Designing a nanobody against acylphosphatase

The binder covers a patch of Anaerotruncus acylphosphatase where a helix lies beside a beta strand. The helix presents positively charged side chains, the strand offers glutamates and backbone groups available for hydrogen bonding, and a few nonpolar residues complete the surface. The binder is a nanobody that reaches this patch mainly through its CDR3 loop, with help from CDR2.

Target sequence: MQKIRWYVLVSGRVQDVGFRFFSRCLALLGGLTGWVRNRPDGRVELEIQGPQDRVNTFLRRMKKGTRRVQVETVETEPRETLPNEKHFIVRYDDI

Starting nanobody: QVQLQESGGGSVQAGGSLTLSCAASGYTFSKYSMGWFRQAPGKENEGVAAIYPDGSLTTYADSVKGRFTISRDNAKDTVYLRMNSLKPEDTAIYYCASDRIYSLNPSLYDYWGQGTQVTVSS

Folding the sequences together gives this model.
């Protein structure tokens, strides 16, 4: 079993430019689970879980961005996997 | 053209120390994170240490915490890995890598050096 999970913190032109939708689309394509939300400081944070090769593909594509989404930095930290996680969820701003 | 060149590898006895260097050229070094990675024979490439573009944050693999120190000198476009208390399991080819990524995940780095061998005998 080679599921992995990463906490990811993204900076750049990443809020209000479709990043969270872009991330959800990438997660669905890879069959990945987790969540994404905006931070008050202008960054976006997410957790992503699934098979190692598919999580790595997600991260590489996310780093490339889109015409409107311009990723400048990506920080990752490993996390323990969650059993029974079934979806990739867009979360709204909470502090 | 981005170039990364490692140096400082060699053979040491267990308990010894080495310092690796990685000279960078062909880009604005101070805007990129740097990482050290290693690959032992028959094993996958693994993250060892990473450092933020300005040097303000560092992270280490659990297997090297307390023994290895990553640092950088943005005036010399060079990143370092000081390795203390070396063990035979640290034997590997060590690579430096560069990207906008601050991560121990080697698959996320676009720019790589050629590697330098570190051999630790018991």
């Amino acid at each position: 079993m080679q599921k992995i999970r990463w906490y990811v913190l993204v900076s750049g032109r990443v809020q209000d430019v479709g990043f969270r939708f872009f991330s959800r689309c990438l997660a669905l394509l890879g069959g990945l689970t987790g969540w994404v939300r905006n931070r008050p400081d202008g960054r976006v944070e997410l957790e992503i879980q699934g098979p190692q090769d598919r999580v790595n593909t997600f991260l590489r594509r996310m780093k490339k961005g889109t015409r409107r989404v311009q990723v400048e930095t990506v920080e990752t930290e490993p996390r323990e996997t969650l059993p029974n996680e079934k979806h990739f969820i867009v979360r709204y701003d909470d502090i | 053209q981005v170039q990364l060149q490692e140096s400082g590898g060699g053979s040491v006895q267990a308990g010894g120390s080495l310092t690796l260097s990685c000279a960078a050229s062909g880009y604005t070094f101070s805007k990129y994170s740097m990482g050290w990675f290693r690959q032992a024979p028959g094993k996958e490439n693994e993250g060892v240490a990473a450092i933020y573009p300005d040097g303000s944050l560092t992270t280490y693999a659990d297997s090297v915490k307390g023994r290895f120190t990553i640092s950088r000198d943005n005036a010399k476009d060079t990143v370092y890995l000081r390795m203390n208390s070396l063990k035979p399991e640290d034997t590997a080819i060590y690579y430096c890598a560069s990207d906008r990524i601050y991560s121990l995940n080697p698959s996320l780095y676009d720019y790589w050096g050629q590697g330098t061998q570190v051999t630790v005998s018991s």

All structures and changes in binding described here are computed predictions, and none has been measured. Residues are numbered sequentially along each chain, without an antibody numbering scheme. Mutations are always in the binder, and each design is built from and compared with the baseline, the best design so far.

1. Problem: What does L57R/R100K/N105D do? Leu57 has no steady contact, Arg100 hydrogen-bonds to the backbone of target Val71 and touches Glu72, and Asn105 contacts target Trp6 and Asn56. Solution: The calculation favors this design, which becomes the baseline. Arg57 forms a salt bridge with target Glu75, despite lying near target Arg43. Lys100 keeps the Val71 bond and pairs backbones with target Val74, while Asp105 keeps only the Trp6 contact. The new bonds may outweigh the losses, but no single mutation can be credited.

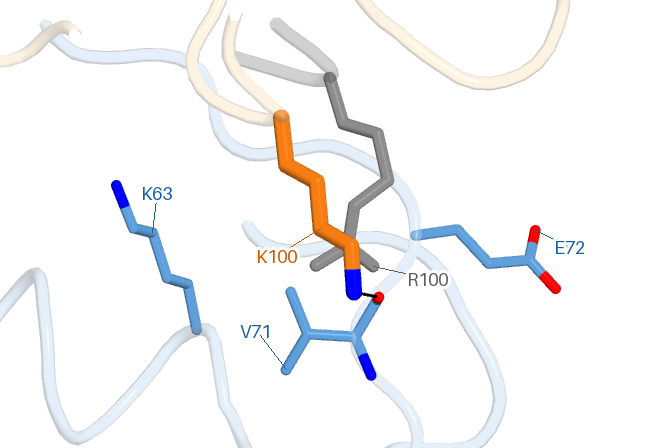
R100K beside target Lys63, Val71 and Glu72, with the old side chain gray, the new one orange and target residues blue. In every panel, a dashed line is a polar contact in that particular model; the text follows the consensus of the predictions, so the two can differ.

2. Problem: How does Y52T/S103T/Y109E fare? Tyr52 touches target Thr73 and Glu75, Ser103 hydrogen-bonds to target Thr76, and Tyr109 grazes target Arg60. Solution: The predicted effect is strongly negative. The binder cannot be placed reliably, so no contacts are available to explain the result. Removing two aromatic rings at once may contribute.

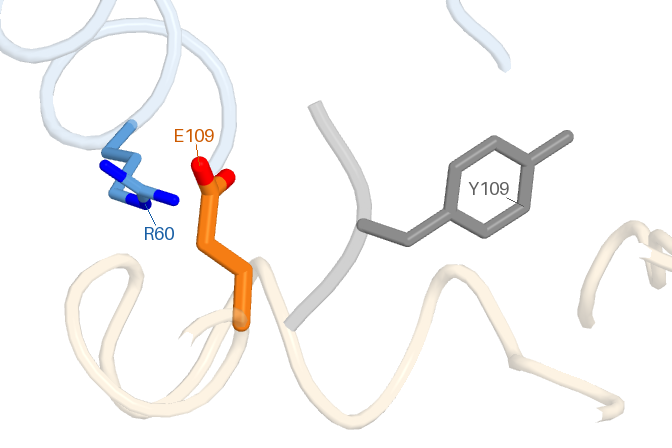
Y109E near target Arg60, with the variant laid onto the baseline pose.

3. Problem: What follows from Y52F? In CDR2, Tyr52 rests against target Thr73 and Glu75 and hydrogen-bonds to the latter. Solution: This design outperforms the baseline in silico and replaces it. Phe52 keeps both packing contacts without the hydrogen bond. The tyrosine hydroxyl, in that particular position, perhaps gains too little from its bond to repay the cost of shedding water.

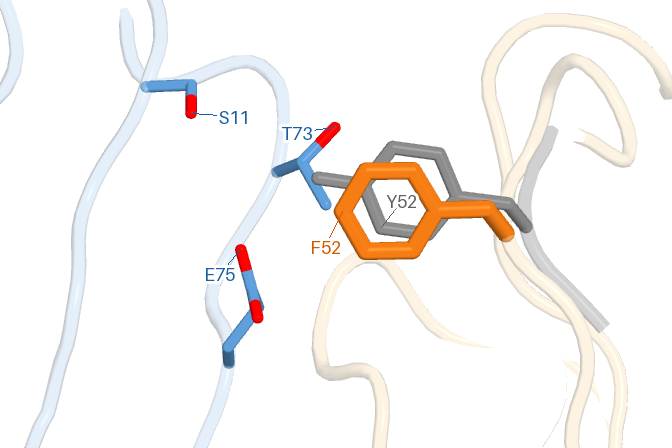
Y52F with target Ser11, Thr73 and Glu75.

4. Problem: Does G55S change anything? Gly55, in CDR2, makes no lasting contact with the target. Solution: The predicted effect is about neutral, and the baseline keeps glycine. Ser55 finds no steady partner either, which probably explains the indifference. Binder Tyr102 loses its contact with target Glu75 at no evident cost.

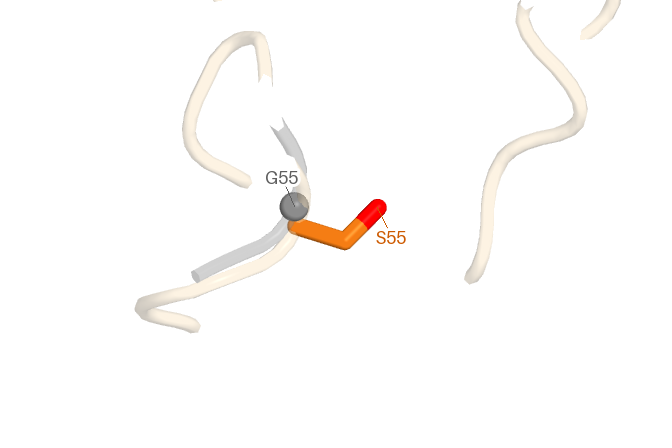
G55S, with no target residue close enough to be drawn.

5. Problem: What is the effect of K100E? Lys100, in CDR3, hydrogen-bonds to the target backbone at Val71 and Val74. Solution: The calculation strongly disfavors it and settles on no dependable binding geometry. Charge repulsion is a likely cause, since the mutation brings a carboxylate to a target strand that already carries Glu72 and Glu75.

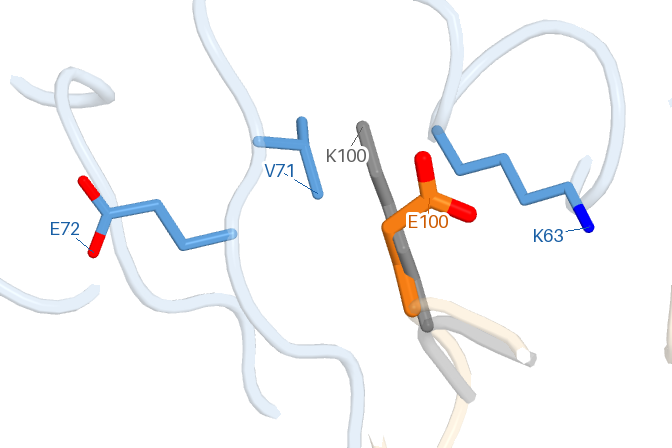
K100E with target Lys63, Val71 and Glu72.

6. Problem: How does S103I compare with the baseline? Ser103, in CDR3, makes a hydrogen bond to target Thr76. Solution: The predicted effect is large and positive, and the mutation is carried forward. Ile103 lies against target Trp6 and Thr76, and binder Ile101 gains contact with target Leu59. Covering this nonpolar surface seems to be worth more than both the serine's bond and a salt bridge lost between binder Asp110 and target Arg60.

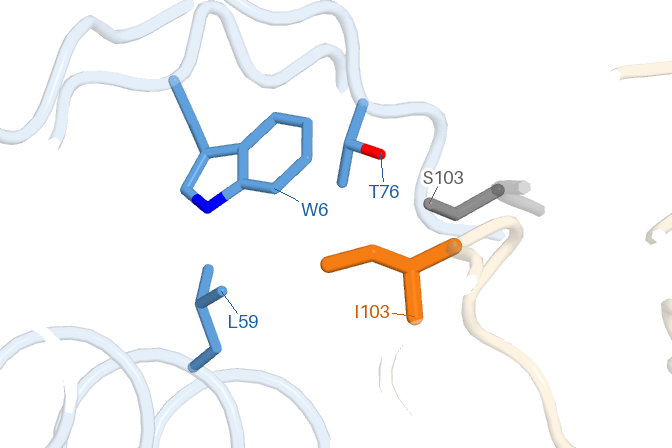
S103I with target Trp6, Leu59 and Thr76.

7. Problem: What happens with K31N/I103M/L108W? Lys31, in CDR1, brushes target Glu72 and Thr73, and Ile103 touches target Trp6 and Thr76. Leu108 sits against the target helix at Asn56, Leu59 and Arg60. Solution: The design underperforms badly in silico, with no trustworthy model of the complex. Tryptophan may be too bulky for the space beside the helix, although the other mutations could share the blame.

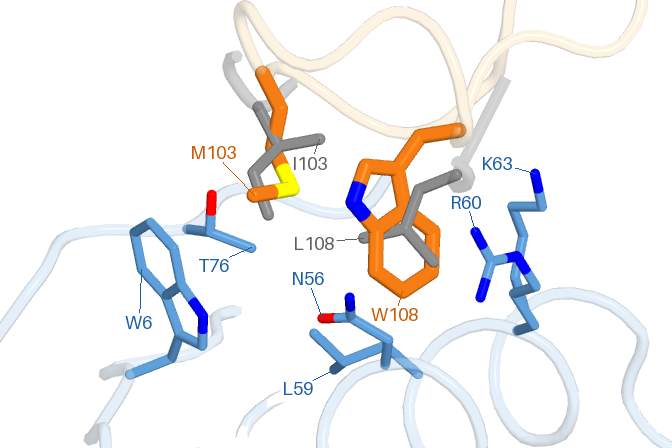
L108W and I103M with target Trp6, Asn56, Leu59, Arg60, Lys63 and Thr76.

8. Problem: What does Y102F do? Tyr102, in CDR3, uses its backbone to hydrogen-bond with target Val74 and Thr76. Solution: The calculation shows no real preference, so tyrosine stays. Phe102 makes the same backbone bonds, which suggests that the hydroxyl contributes little.

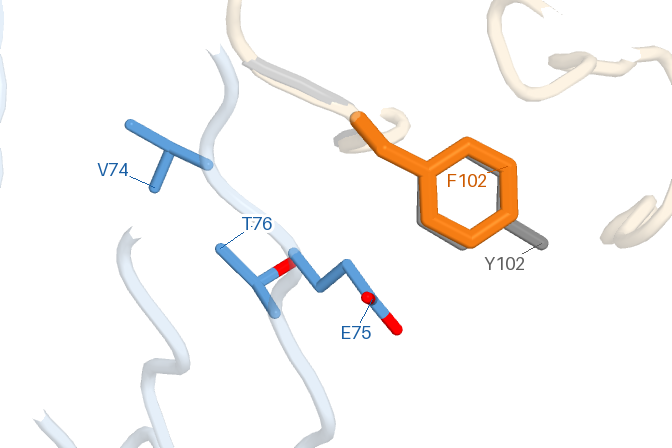
Y102F with target Val74, Glu75 and Thr76.

9. Problem: How does F52L/Y102I/S107A fare? Phe52 touches target Thr73 and Glu75, Tyr102 bonds to target Val74 and Thr76, and Ser107 hydrogen-bonds to target Asn56. Solution: It is heavily disfavored by the calculation. Leu52 reaches only Glu75, and Ala107 has no hydroxyl to offer Asn56. Ile102 keeps the backbone bonds and touches Glu75. The loss of two rings and a hydrogen bond may add up, but their shares cannot be separated.

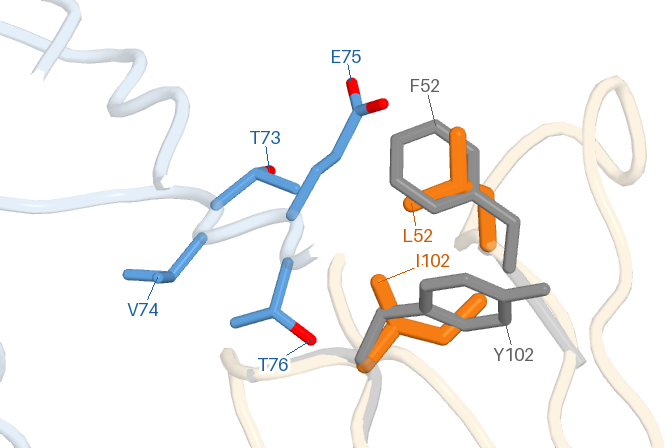
Y102I and F52L with target Thr73, Val74, Glu75 and Thr76.

10. Problem: What is the effect of Y102S? The hydrogen bonds from Tyr102 to target Val74 and Thr76 come from its main chain. Solution: The predicted effect is sharply negative. Ser102 loses those bonds and only skims Thr76, while binder Phe52, Ile101 and Leu108 also lose contacts. Serine has the same backbone atoms, so the larger side chain probably helps hold the loop in a shape that can pair with the strand.

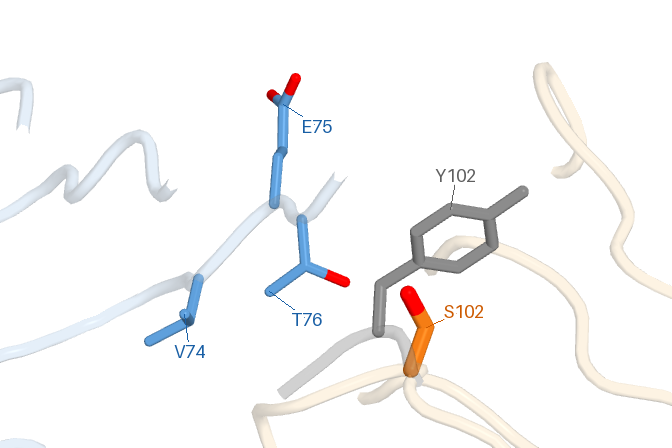
Y102S with target Val74, Glu75 and Thr76.

11. Problem: What comes of F52Y/Y102F/I103A? Phe52 lies on target Thr73 and Glu75, Tyr102 bonds to the same strand, and Ile103 touches target Trp6 and Thr76. Solution: In silico, the design underperforms by a wide margin. Tyr52 touches only Thr73, Phe102 keeps the strand pairing, and Ala103 loses Trp6 and hardly reaches Thr76. Since Y102F alone is about neutral, the likelier causes are the shrunken side chain at 103 and the return to tyrosine at 52.

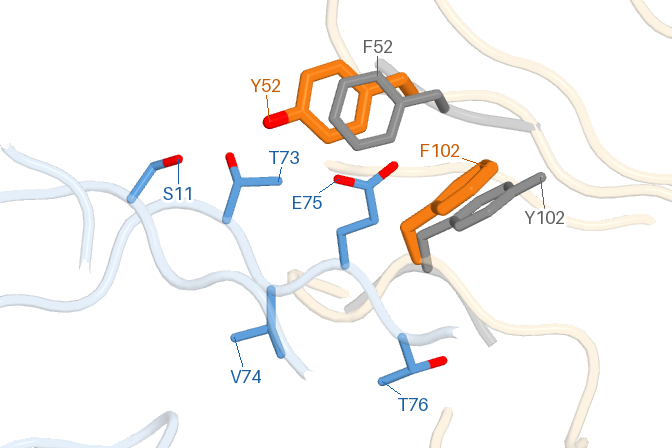
Y102F and F52Y with target Ser11, Thr73, Val74, Glu75 and Thr76.

12. Problem: Does D54R change anything? Asp54, in CDR2, has no steady partner on the target. Solution: The calculation disfavors the mutation. Arg54 has no partner either, and binder Phe52 loses contact with target Thr73. Direct contacts at position 54 do not explain the result, though a shift in the loop might.

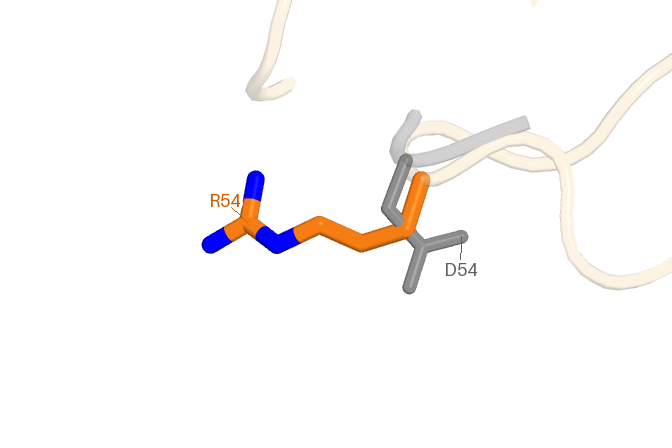
D54R, with no target residue close enough to be drawn.

13. Problem: How does F52N/L108I compare? Phe52 rests on target Thr73 and Glu75. Leu108 touches target Asn56, Leu59 and Arg60, and its backbone bonds to target Lys63. Solution: The predicted effect is positive, and both mutations enter the baseline. Asn52 hydrogen-bonds to Glu75, while Ile108 keeps the leucine's contacts except Arg60. A short polar side chain may suit the acidic strand, or isoleucine may fit the helix better, but neither is tested alone.

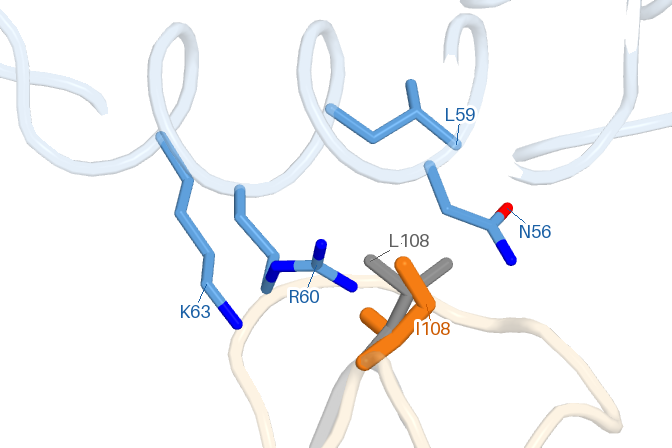
L108I with target Asn56, Leu59, Arg60 and Lys63.

14. Problem: What does Y102F do in this baseline? Tyr102 now leans on target Glu75 as well as bonding to target Val74 and Thr76. Solution: The two designs are about level in silico, and tyrosine is retained. Phe102 reproduces all these contacts, again suggesting that the ring suffices without its hydroxyl.

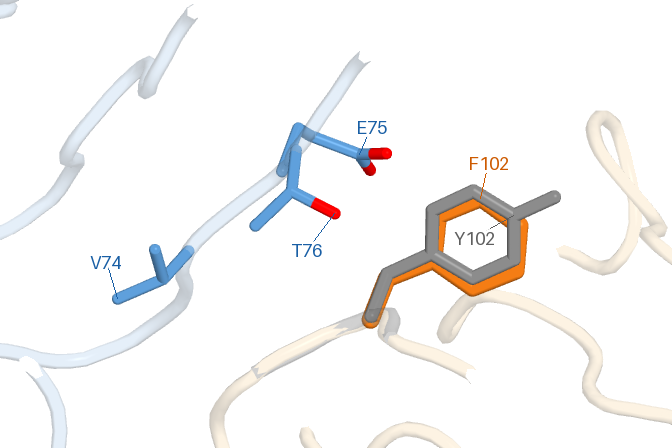
Y102F beside target Val74, Glu75 and Thr76.

15. Problem: What happens with D99G/D110F? Asp99 and Asp110, near opposite ends of CDR3, each form a salt bridge with target Lys63. Solution: The pair is strongly disfavored by the calculation, which yields no credible placement of the binder. Neither replacement can balance the lysine's charge, a plausible cause, and glycine may also loosen the loop.

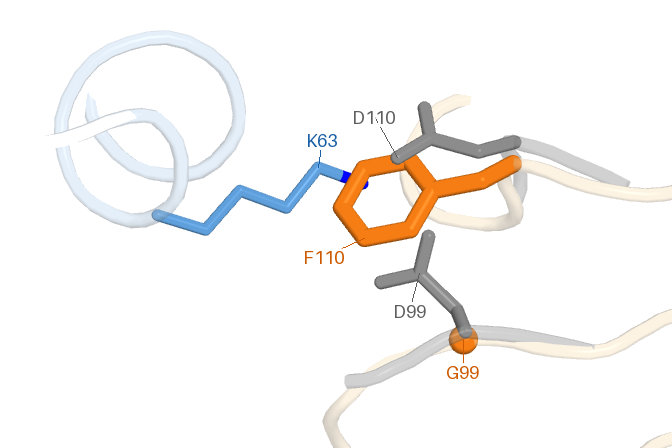
D110F and D99G near target Lys63, with the variant laid onto the baseline pose.

16. Problem: How does D99E/I103V fare? Asp99 lies against target Lys63 in a salt bridge, and Ile103 touches target Trp6. Solution: The predicted effect is large and negative. Glu99 and Val103 keep those contacts, but binder Ile108 loses its contact with target Leu59 and its backbone bond to Lys63. Small changes in side-chain length may unseat the loop from the helix, even when the chemistry is conserved.

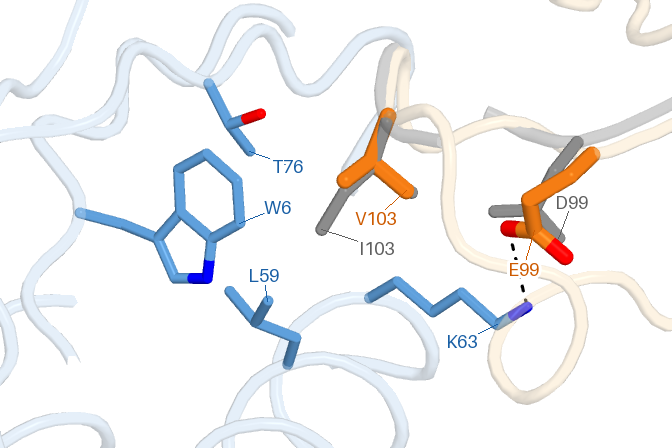
I103V and D99E with target Trp6, Leu59, Lys63 and Thr76.

17. Problem: What is the effect of D99S/D110R? Both aspartates pair with the positive charge of target Lys63. Solution: This design falls far below the baseline in silico, and its binding geometry is uncertain. The mutations remove both acidic partners of Lys63, and Arg110 is probably repelled by the basic helix as well.

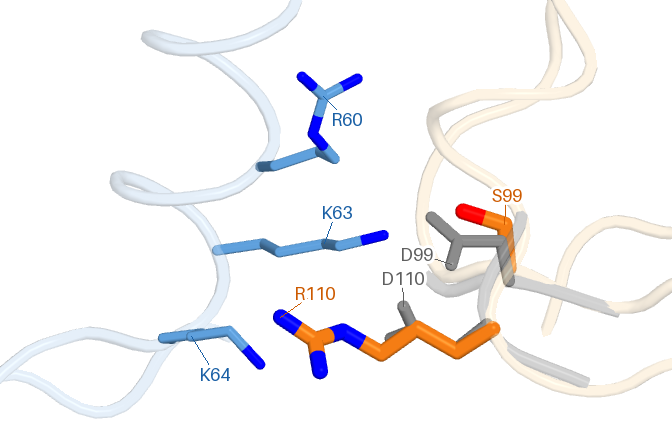
D110R and D99S near target Arg60, Lys63 and Lys64, with the variant laid onto the baseline pose.

18. Problem: What follows from Y102V? Tyr102 touches target Glu75 and bonds through its backbone to target Val74 and Thr76. Solution: The mutation is disfavored by the calculation and is not kept. Val102 preserves these contacts, and binder Pro53 gains one with target Thr73, so the contacts do not explain the decline. Valine may support a strand shape better than serine while bracing the loop less well than a ring.

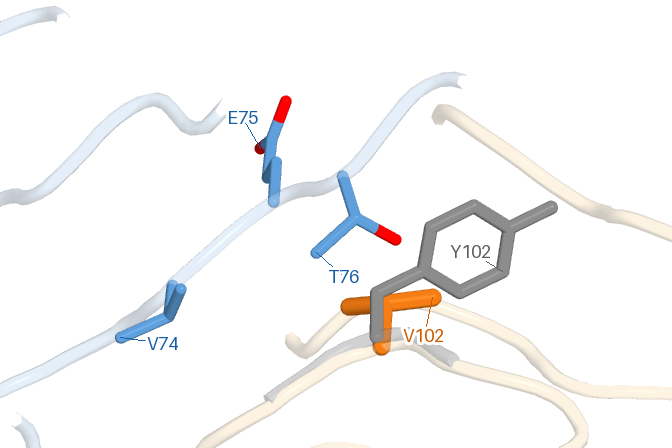
Y102V with target Val74, Glu75 and Thr76.

The best design overall is design 13, which carries Y52N/L57R/R100K/S103I/N105D/L108I. It far outperforms the starting nanobody in silico, and its interface is predicted with confidence.

Final sequence: QVQLQESGGGSVQAGGSLTLSCAASGYTFSKYSMGWFRQAPGKENEGVAAINPDGSRTTYADSVKGRFTISRDNAKDTVYLRMNSLKPEDTAIYYCASDKIYILDPSIYDYWGQGTQVTVSS

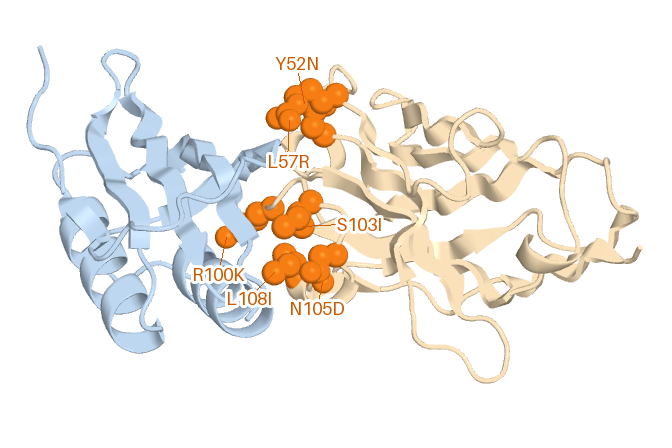
The whole final complex, with the target pale blue, the binder pale orange and side chains that differ from the start as orange spheres.

The predictions favor a binder whose CDR3 pairs with the target strand while resting against the helix. Binder positions 100 and 102 supply the backbone bonds to target Val74. Lysine suits 100, and 102 does best with an aromatic ring, either tyrosine or phenylalanine. In CDR2, Asn52 and Arg57 provide polar partners for target Glu75, although each arrives together with other mutations.

Isoleucines at binder positions 101, 103 and 108 cover the nonpolar surface formed by target Trp6, Leu59 and Val74, and Ile103 gives the clearest predicted gain from a single mutation. Along the helix, the favored design keeps binder Asp99 and Asp110 beside target Lys63, with binder Asp105 and Ser107 hydrogen-bonding to target Asn56.

The predictions argue against glutamate at binder position 100, serine or valine at 102, and arginine at 54. With less certainty, because the mutations come in groups, they also discourage replacing the aspartates at 99 and 110, shortening Ile103, or putting a bulky ring at 108.